The surface that this minibinder covers on the putative phosphoenolpyruvate synthase regulatory protein of Thiocapsa roseopersicina is largely helical, with nonpolar and charged side chains interspersed and loops at its edge. The binder is a 71-residue chain with two helices and an acidic N-terminal loop. All structures and binding effects here are model predictions, so experiments might show something different.

Target sequence: MNRTVFFVSESTGITAETLGHSLLSQFDTIDFEQVYMPYINTDLRAKALTQRMQEAADRDGVRPIVFATMLNNEIREILESGNCYYVELFEGFVEPLSRELGVPPSRKSGRSHAITKPSYYTKRIEAINFAMANDDGIRPDNFHRADVVLIGVSRSGKTPTCLYLAMHYGLRSANYPVTEEDFERGDVPQLVWDCRHKLFALTIDPQRLQLIREERRPGSSYASLARCQDDIRMAAQIYKRLQIPVLNTTSQSIEEISSHIIKALRGSGEH

Starting binder sequence: DDDDDDFDFFDNEEFREELLRTIREIEKNIEELFFLKENIDDEEEKQIIEEEINFRIKVLVKLEKLYYNGQ

The predicted pose of the binder on its target:
Amino acid sequence: MNRTVFFVSESTGITAETLGHSLLSQFDTIDFEQVYMPYINTDLRAKALTQRMQEAADRDGVRPIVFATMLNNEIREILESGNCYYVELFEGFVEPLSRELGVPPSRKSGRSHAITKPSYYTKRIEAINFAMANDDGIRPDNFHRADVVLIGVSRSGKTPTCLYLAMHYGLRSANYPVTEEDFERGDVPQLVWDCRHKLFALTIDPQRLQLIREERRPGSSYASLARCQDDIRMAAQIYKRLQIPVLNTTSQSIEEISSHIIKALRGSGEH
Amino acid sequence: DDDDDDFDFFDNEEFREELLRTIREIEKNIEELFFLKENIDDEEEKQIIEEEINFRIKVLVKLEKLYYNGQ
Repeated sequence: MNRTVFFVSESTGITAETLGHSLLSQFDTIDFEQVYMPYINTDLRAKALTQRMQEAADRDGVRPIVFATMLNNEIREILESGNCYYVELFEGFVEPLSRELGVPPSRKSGRSHAITKPSYYTKRIEAINFAMANDDGIRPDNFHRADVVLIGVSRSGKTPTCLYLAMHYGLRSANYPVTEEDFERGDVPQLVWDCRHKLFALTIDPQRLQLIREERRPGSSYASLARCQDDIRMAAQIYKRLQIPVLNTTSQSIEEISSHIIKALRGSGEH
Repeated sequence: DDDDDDFDFFDNEEFREELLRTIREIEKNIEELFFLKENIDDEEEKQIIEEEINFRIKVLVKLEKLYYNGQ
């Protein structure tokens, strides 16, 4: 199910985004397409947004939700005339609460904070960049920042799985390719041990691995079945030592693998 | 690179669909940010928006390369 949500403000939009996200969190089974629309402070911009509302409604088959903090009644009336489910947060929640508390709502001290504050969409873009920057494990100082770390042999599916987790779930994902030094030691660096609580292993059937390696380096000993079998076996011993979950990518889709990871992360966090 | 873990991209239709969807969303967000930038007078806010646009373009280029090189 795809439904569009606009966060609309006359200025920075921090309030609309913050409150809107809190409300949407109650409906975690729905996949919302979130659109950030600050500085809707002219009739022209409001009218343009109503056209965007109609386009979203046509695409989704259901009118978009609009979370707004609008003080200007003329602009609000234009937005309310659009094809949307309009939710005015300022009059309904922020203004009454401000009166009860005797404190004005927080305003950014500089306008830069609103644009740089992480929104759900900004966090997803950052997660995507994070996944691509940590593809080969060269940035060990980022493992502590990752939401999840994948470990596996070369060609076991770590990179696309990390990227899918970022694109679909907004998770910062890092990967650690098992090295020849790791095989020789039968162990991994302390950095990998430190993230064990969020570490998942990807494995693959040796015959499937052989096919993938043969396409990349035809006729090499790297692509031999015996080498693939050895690599998978040595990696499995490391995973057993780490006592981490192992997921086989041979016959499971990236979506299925990612779903298992998400479920495990949420179950672990419930403790 | 030698230990590139970009495996079997063509055999995962679900991944390609998600990748293309993500590309389209980023393109749309970049258009939205350009619209916003053109309608702001404050130079500091313009610069912040421009940095956000540039960051998204950087990510977009990498995703497009991945999607089209997987053909």

Each mutant is built on, and compared with, the baseline, meaning the best design up to that point.

## Mutant 1: positions 25, 32 and 63

In E25Q+E32D+L63R, the binder gives up Glu25, which forms a salt bridge with target Arg124 and a backbone hydrogen bond with Tyr121; Glu32, which grazes Val35; and Leu63, which packs against Ile128, Met132 and Leu163. The mutant is predicted to diminish binding greatly and is discarded. No reliable pose emerges. Losing a salt bridge and pushing a charge into a nonpolar patch are both plausible causes.

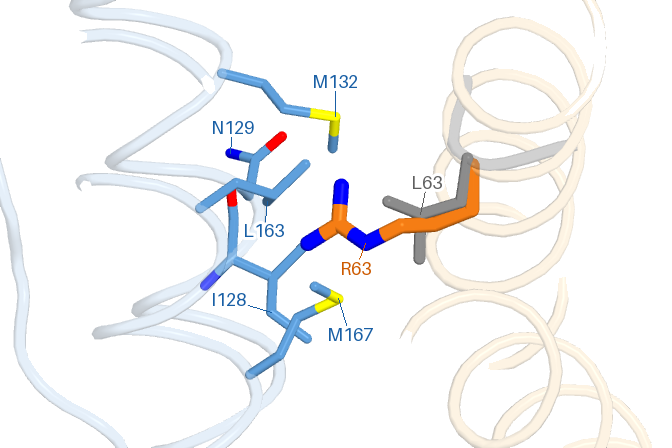
L63R is overlaid on the earlier pose near target Ile128, Met132 and Leu163, with the old side chain gray, the new one orange and target residues blue. Throughout, dashed lines are the polar contacts of just the one model drawn; the text follows the consensus of the predictions, so the two can differ.

## Mutant 2: positions 9 and 29

F9A+N29E alters binder Phe9, a loop residue with no stable target contact, and Asn29, which rests on target Tyr121 from the first helix. The predicted effect is positive, and both mutations enter the baseline. Ala9 packs against Ser156, while Glu29 stays on Tyr121. The pose shifts, and binder Asp5 and Asp6 make new hydrogen bonds with target Arg155. A smaller side chain may let the loop settle closer, although neither mutation is tested alone.

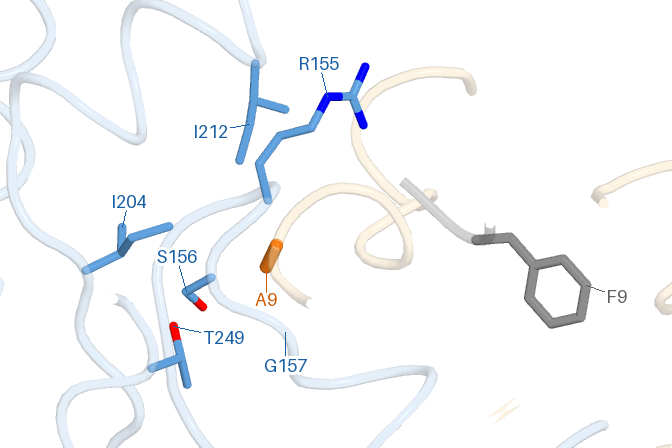
F9A is shown near target Arg155, Ser156 and Gly157, with the old binder overlaid on the new pose.

## Mutant 3: positions 3, 29 and 45

D3S+E29K+E45Q removes three acidic binder residues. Asp3 hydrogen-bonds through the backbone to target Ser154 and Arg155 and pairs with Arg217, Glu29 lies on Tyr121, and Glu45 brushes Ile115. This is a poorer predicted binder, and the baseline stands. In a shifted pose, Ser3 only skims Asp135 and Thr159, Lys29 has no lasting partner, and Gln45 packs against Tyr39. The lost loop anchoring and Tyr121 contact probably outweigh the gains.

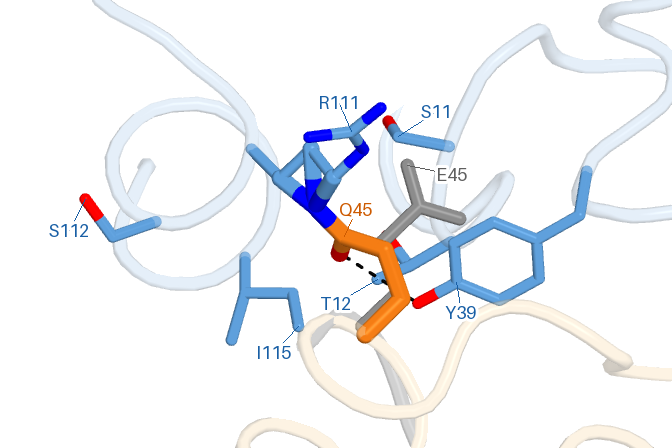
E45Q is shown near target Tyr39, Arg111 and Ile115, with the old binder overlaid on the new pose.

## Mutant 4: positions 1 and 35

Binder Asp1 lightly touches target Arg217, and Phe35 in the first helix has no consistent contact. Replacing them in D1S+F35I leaves predicted binding essentially unchanged, so neither mutation is kept. The pose moves, but neither new residue engages the target, suggesting that these positions contribute little here.

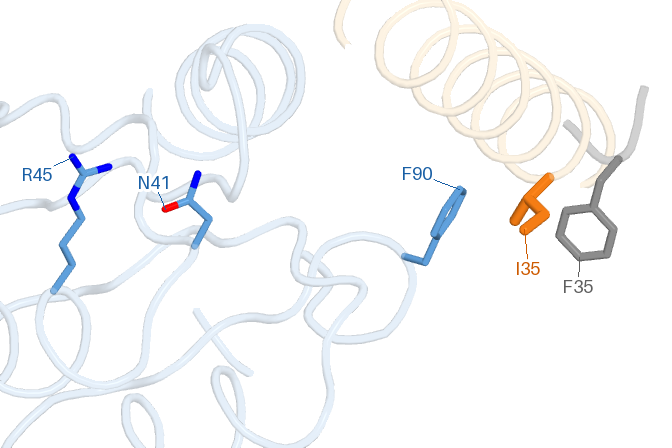
F35I is shown with target Asn41, Arg45 and Phe90.

## Mutant 5: positions 28 and 66

K28S+L66K changes binder Lys28, which has no regular partner, and Leu66, which grazes target Leu163 from the second helix. The pair is computed to be neutral and is not retained. Ser28 remains free, whereas Lys66 packs against Leu163 and forms a salt bridge with Asp135. As the pose shifts, binder Glu14 loses its hydrogen bond to target Ser253 and binder Asp6 leaves target Lys158, so gains and losses may cancel.

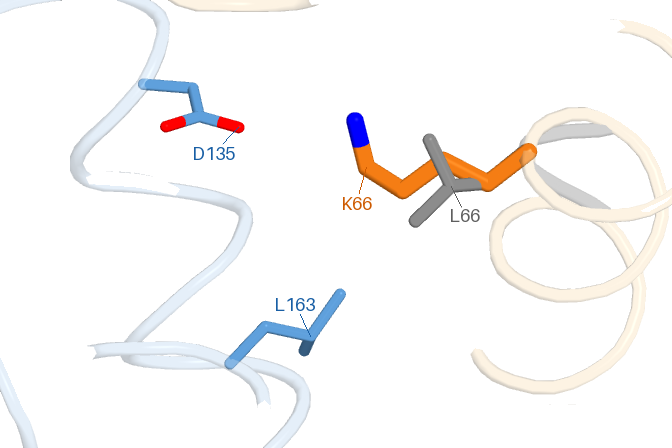
L66K is shown with target Asp135 and Leu163, with the old binder overlaid on the new pose.

## Mutant 6: positions 15 and 19

F15W+L19V acts on the binder's first helix, where Phe15 sits among target Pro160, Leu163, Met167 and Ile254, and Leu19 touches Met167. The change is computed to be unfavorable and is dropped. Val19 still reaches Met167, but Trp15 keeps only Ile254, and several contacts of the N-terminal loop disappear. The larger indole probably fits this nonpolar site less well than a phenyl ring.

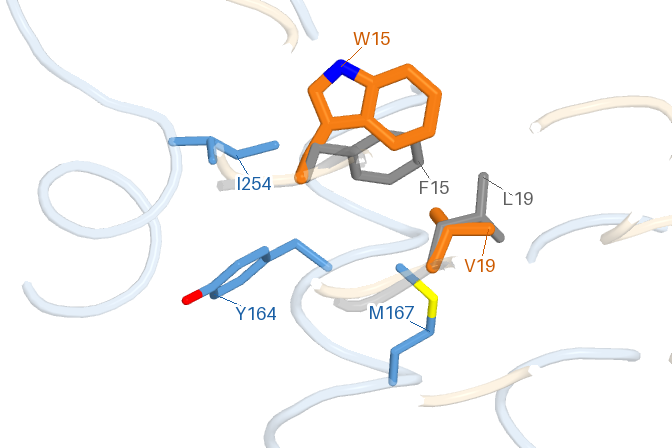
F15W+L19V is shown near target Tyr164, Met167 and Ile254, with the old binder overlaid on the new pose.

## Mutant 7: positions 28, 56 and 62

K28S+R56N+K62Q replaces three basic binder residues: the unengaged Lys28 and, on the second helix, Arg56 and Lys62, which pack against target Ile125 and Met132, respectively. The combination is predicted to boost binding and becomes the baseline. In the shifted pose, Ser28 brushes Val35, Asn56 hydrogen-bonds to Tyr121, and Gln62 stays on Met132. Binder Lys58 also gains a hydrogen bond to target Asn129. Neutral amides may suit this partly nonpolar helix better than long cations, but the credit cannot be divided.

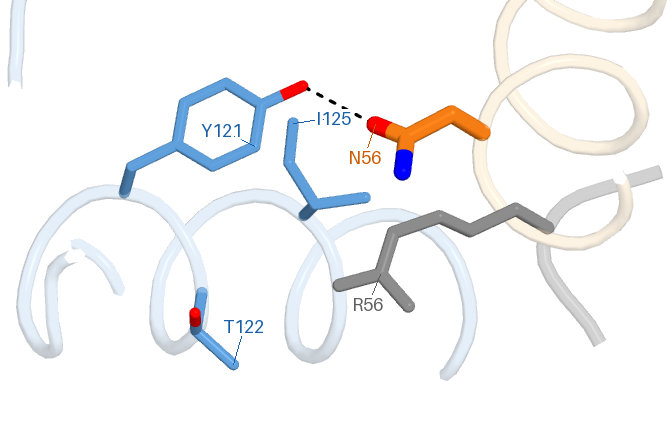
R56N is shown with target Tyr121, Thr122 and Ile125.

## Mutant 8: positions 15 and 18

F15I+E18M revisits binder Phe15 in its nonpolar site and changes Glu18, which lies along target Tyr164, Met167 and His168 and hydrogen-bonds to the histidine. The predicted effect is negative, leaving the baseline in place. Ile15 retains just a glancing contact with Pro160, and Met18 loses His168. Isoleucine seems not to fill the space of the ring, and methionine is a poor substitute for a carboxylate as a hydrogen-bond acceptor.

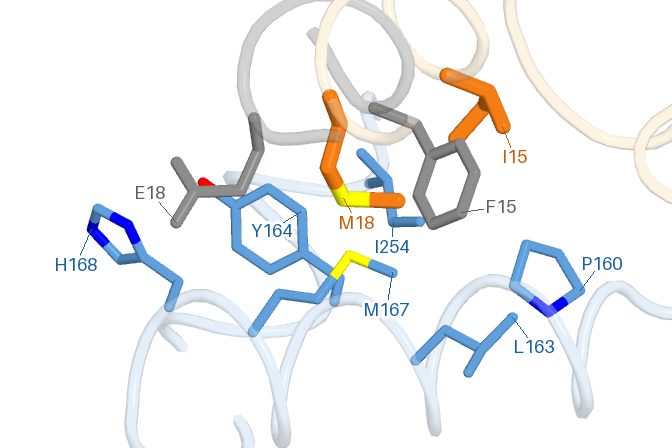
F15I+E18M is shown with target Pro160, Tyr164, Met167, His168 and Ile254.

## Mutant 9: positions 22 and 26

Within the binder's first helix, Thr22 contacts target Met167 and Ile26 contacts Ile125. With T22P+I26Y, the design is a much poorer predicted binder, and it is set aside. It has no dependable pose, so the reasons are conjectural: proline interrupts helical hydrogen bonding, and tyrosine may crowd the space beside Ile125.

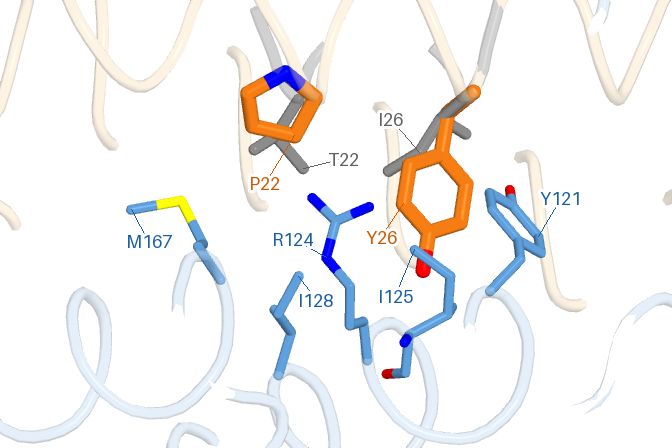
T22P+I26Y is overlaid on the earlier pose near target Tyr121, Ile125 and Met167.

## Mutant 10: positions 8, 49 and 50

D8K+I49L+E50Q reverses the charge of binder Asp8, which pairs with target Arg216, packs against Ile212 and makes a backbone hydrogen bond with Arg208. Binder Ile49 and Glu50 have no persistent contacts. Predicted binding is about the same, and the mutations are not adopted. The pose shifts, with Lys8 keeping Arg208 and Ile212 while trading Arg216 for Glu215; the other two positions remain unengaged. Having partners of both signs nearby may explain the tolerance.

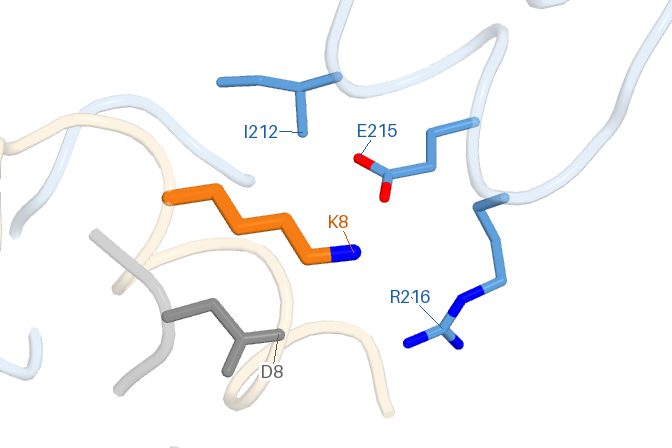
D8K is shown with target Ile212, Glu215 and Arg216.

## Mutant 11: positions 14, 28 and 36

E14A+S28R+L36I spans the binder's first helix. Glu14 hydrogen-bonds to target Ser253 but lies near the like-charged Glu255, Ser28 skims Val35, and Leu36 rests on Arg45. The predicted effect is negligible, so the baseline stays. Ala14 packs against Glu255, Arg28 finds no steady partner, and Ile36 just reaches His113. Relief of repulsion may offset the lost hydrogen bond.

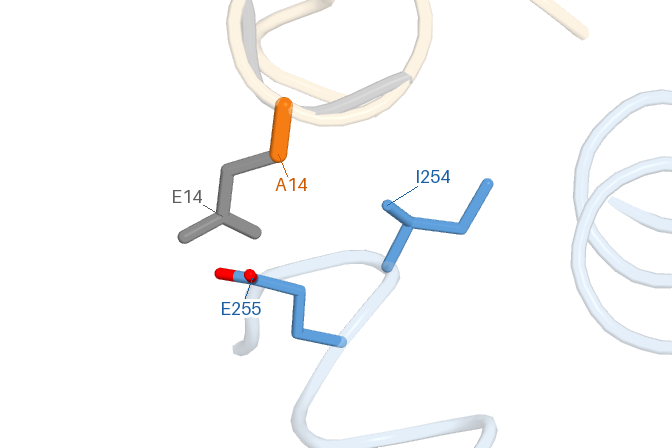
E14A is shown with target Ile254 and Glu255, with the old binder overlaid on the new pose.

## Mutant 12: positions 3 and 25

D3S+E25N neutralizes binder Asp3, now close to the like-charged target Asp136, and Glu25, the salt-bridge partner of Arg124. This is computed to be strongly unfavorable and is rejected. Ser3 has no stable contact, and Asn25 packs against Tyr121 with no link to Arg124. The hydrogen bonds of binder Asn56 and Lys58 also vanish. Since Asp3 has no evident favorable contact to lose, the broken salt bridge is the likelier cause.

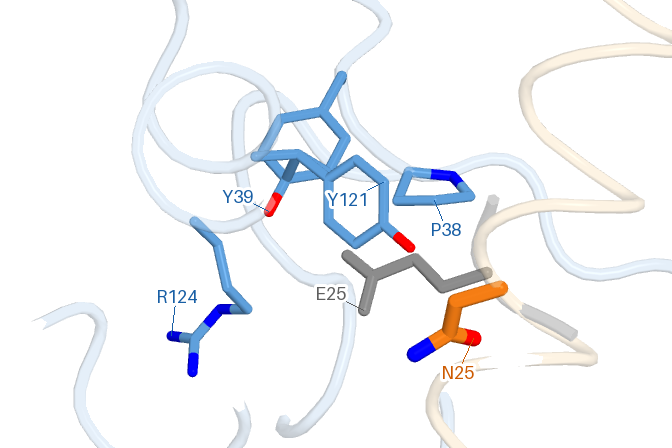
E25N is shown with target Tyr39, Tyr121 and Arg124.

## Mutant 13: positions 18 and 28

E18F+S28F puts aromatic rings in place of binder Glu18, which hydrogen-bonds to target His168, and Ser28, at the fringe of Val35. The pair is predicted to diminish binding and is not carried forward. Phe18 still packs against Tyr164, Met167 and His168 but lacks the hydrogen bond, while Phe28 makes no lasting contact. As with Met18, packing alone appears not to replace the polar interaction.

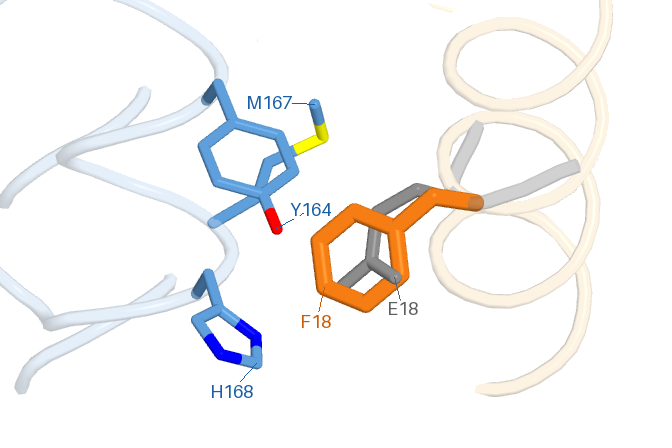
E18F is shown with target Tyr164, Met167 and His168.

## Mutant 14: positions 18, 25 and 56

E18Q+E25R+N56R alters the binder's polar links from Glu18 to target His168, Glu25 to Arg124 and Asn56 to Tyr121. The predicted effect is strongly negative, and the baseline is retained. No pose can be assigned with confidence. Arg25 would face a like charge in Arg124, a plausible cause, although the other mutations may contribute.

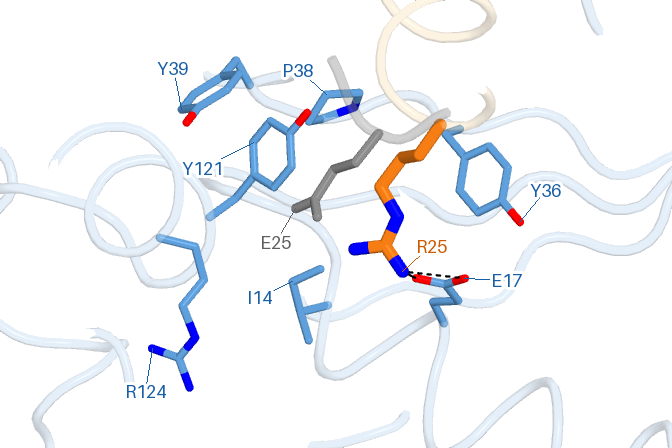
E25R is shown with target Tyr39, Tyr121 and Arg124.

## The resulting interface

The best design overall is mutant 7, which carries F9A+K28S+N29E+R56N+K62Q. It is a far better predicted binder than the starting design, and its interface is modelled with confidence.

Final binder sequence: DDDDDDFDAFDNEEFREELLRTIREIESEIEELFFLKENIDDEEEKQIIEEEINFNIKVLVQLEKLYYNGQ

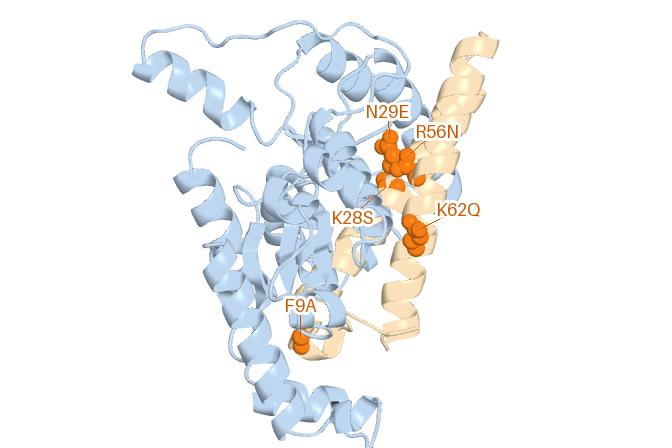
The final complex shows the target in pale blue and the binder in pale orange, with side chains that differ from the start as orange spheres.

The predictions favor a nonpolar core, with binder Phe10 and Phe15 against target Pro160 and Ile254, binder Leu19 and Thr22 on target Met167, and binder Ile26, Phe55, Val59 and Leu63 along target Ile125 and Ile128. Several of these positions are never varied, so their role is inferred from contacts alone.

Around this core, the predictions favor glutamate at binder position 25, facing target Arg124, and at 18, facing His168; every mutant replacing either fares worse, though always with other mutations present. The improved designs also pair a small residue at binder position 9 with glutamate at 29, and the best has neutral amides at 56 and 62. Binder positions 8, 14 and 28 appear more permissive. The changes to avoid, by these predictions, are removal of either key carboxylate, tryptophan or isoleucine at 15, proline at 22 together with a bulky ring at 26, and probably a charge at 63.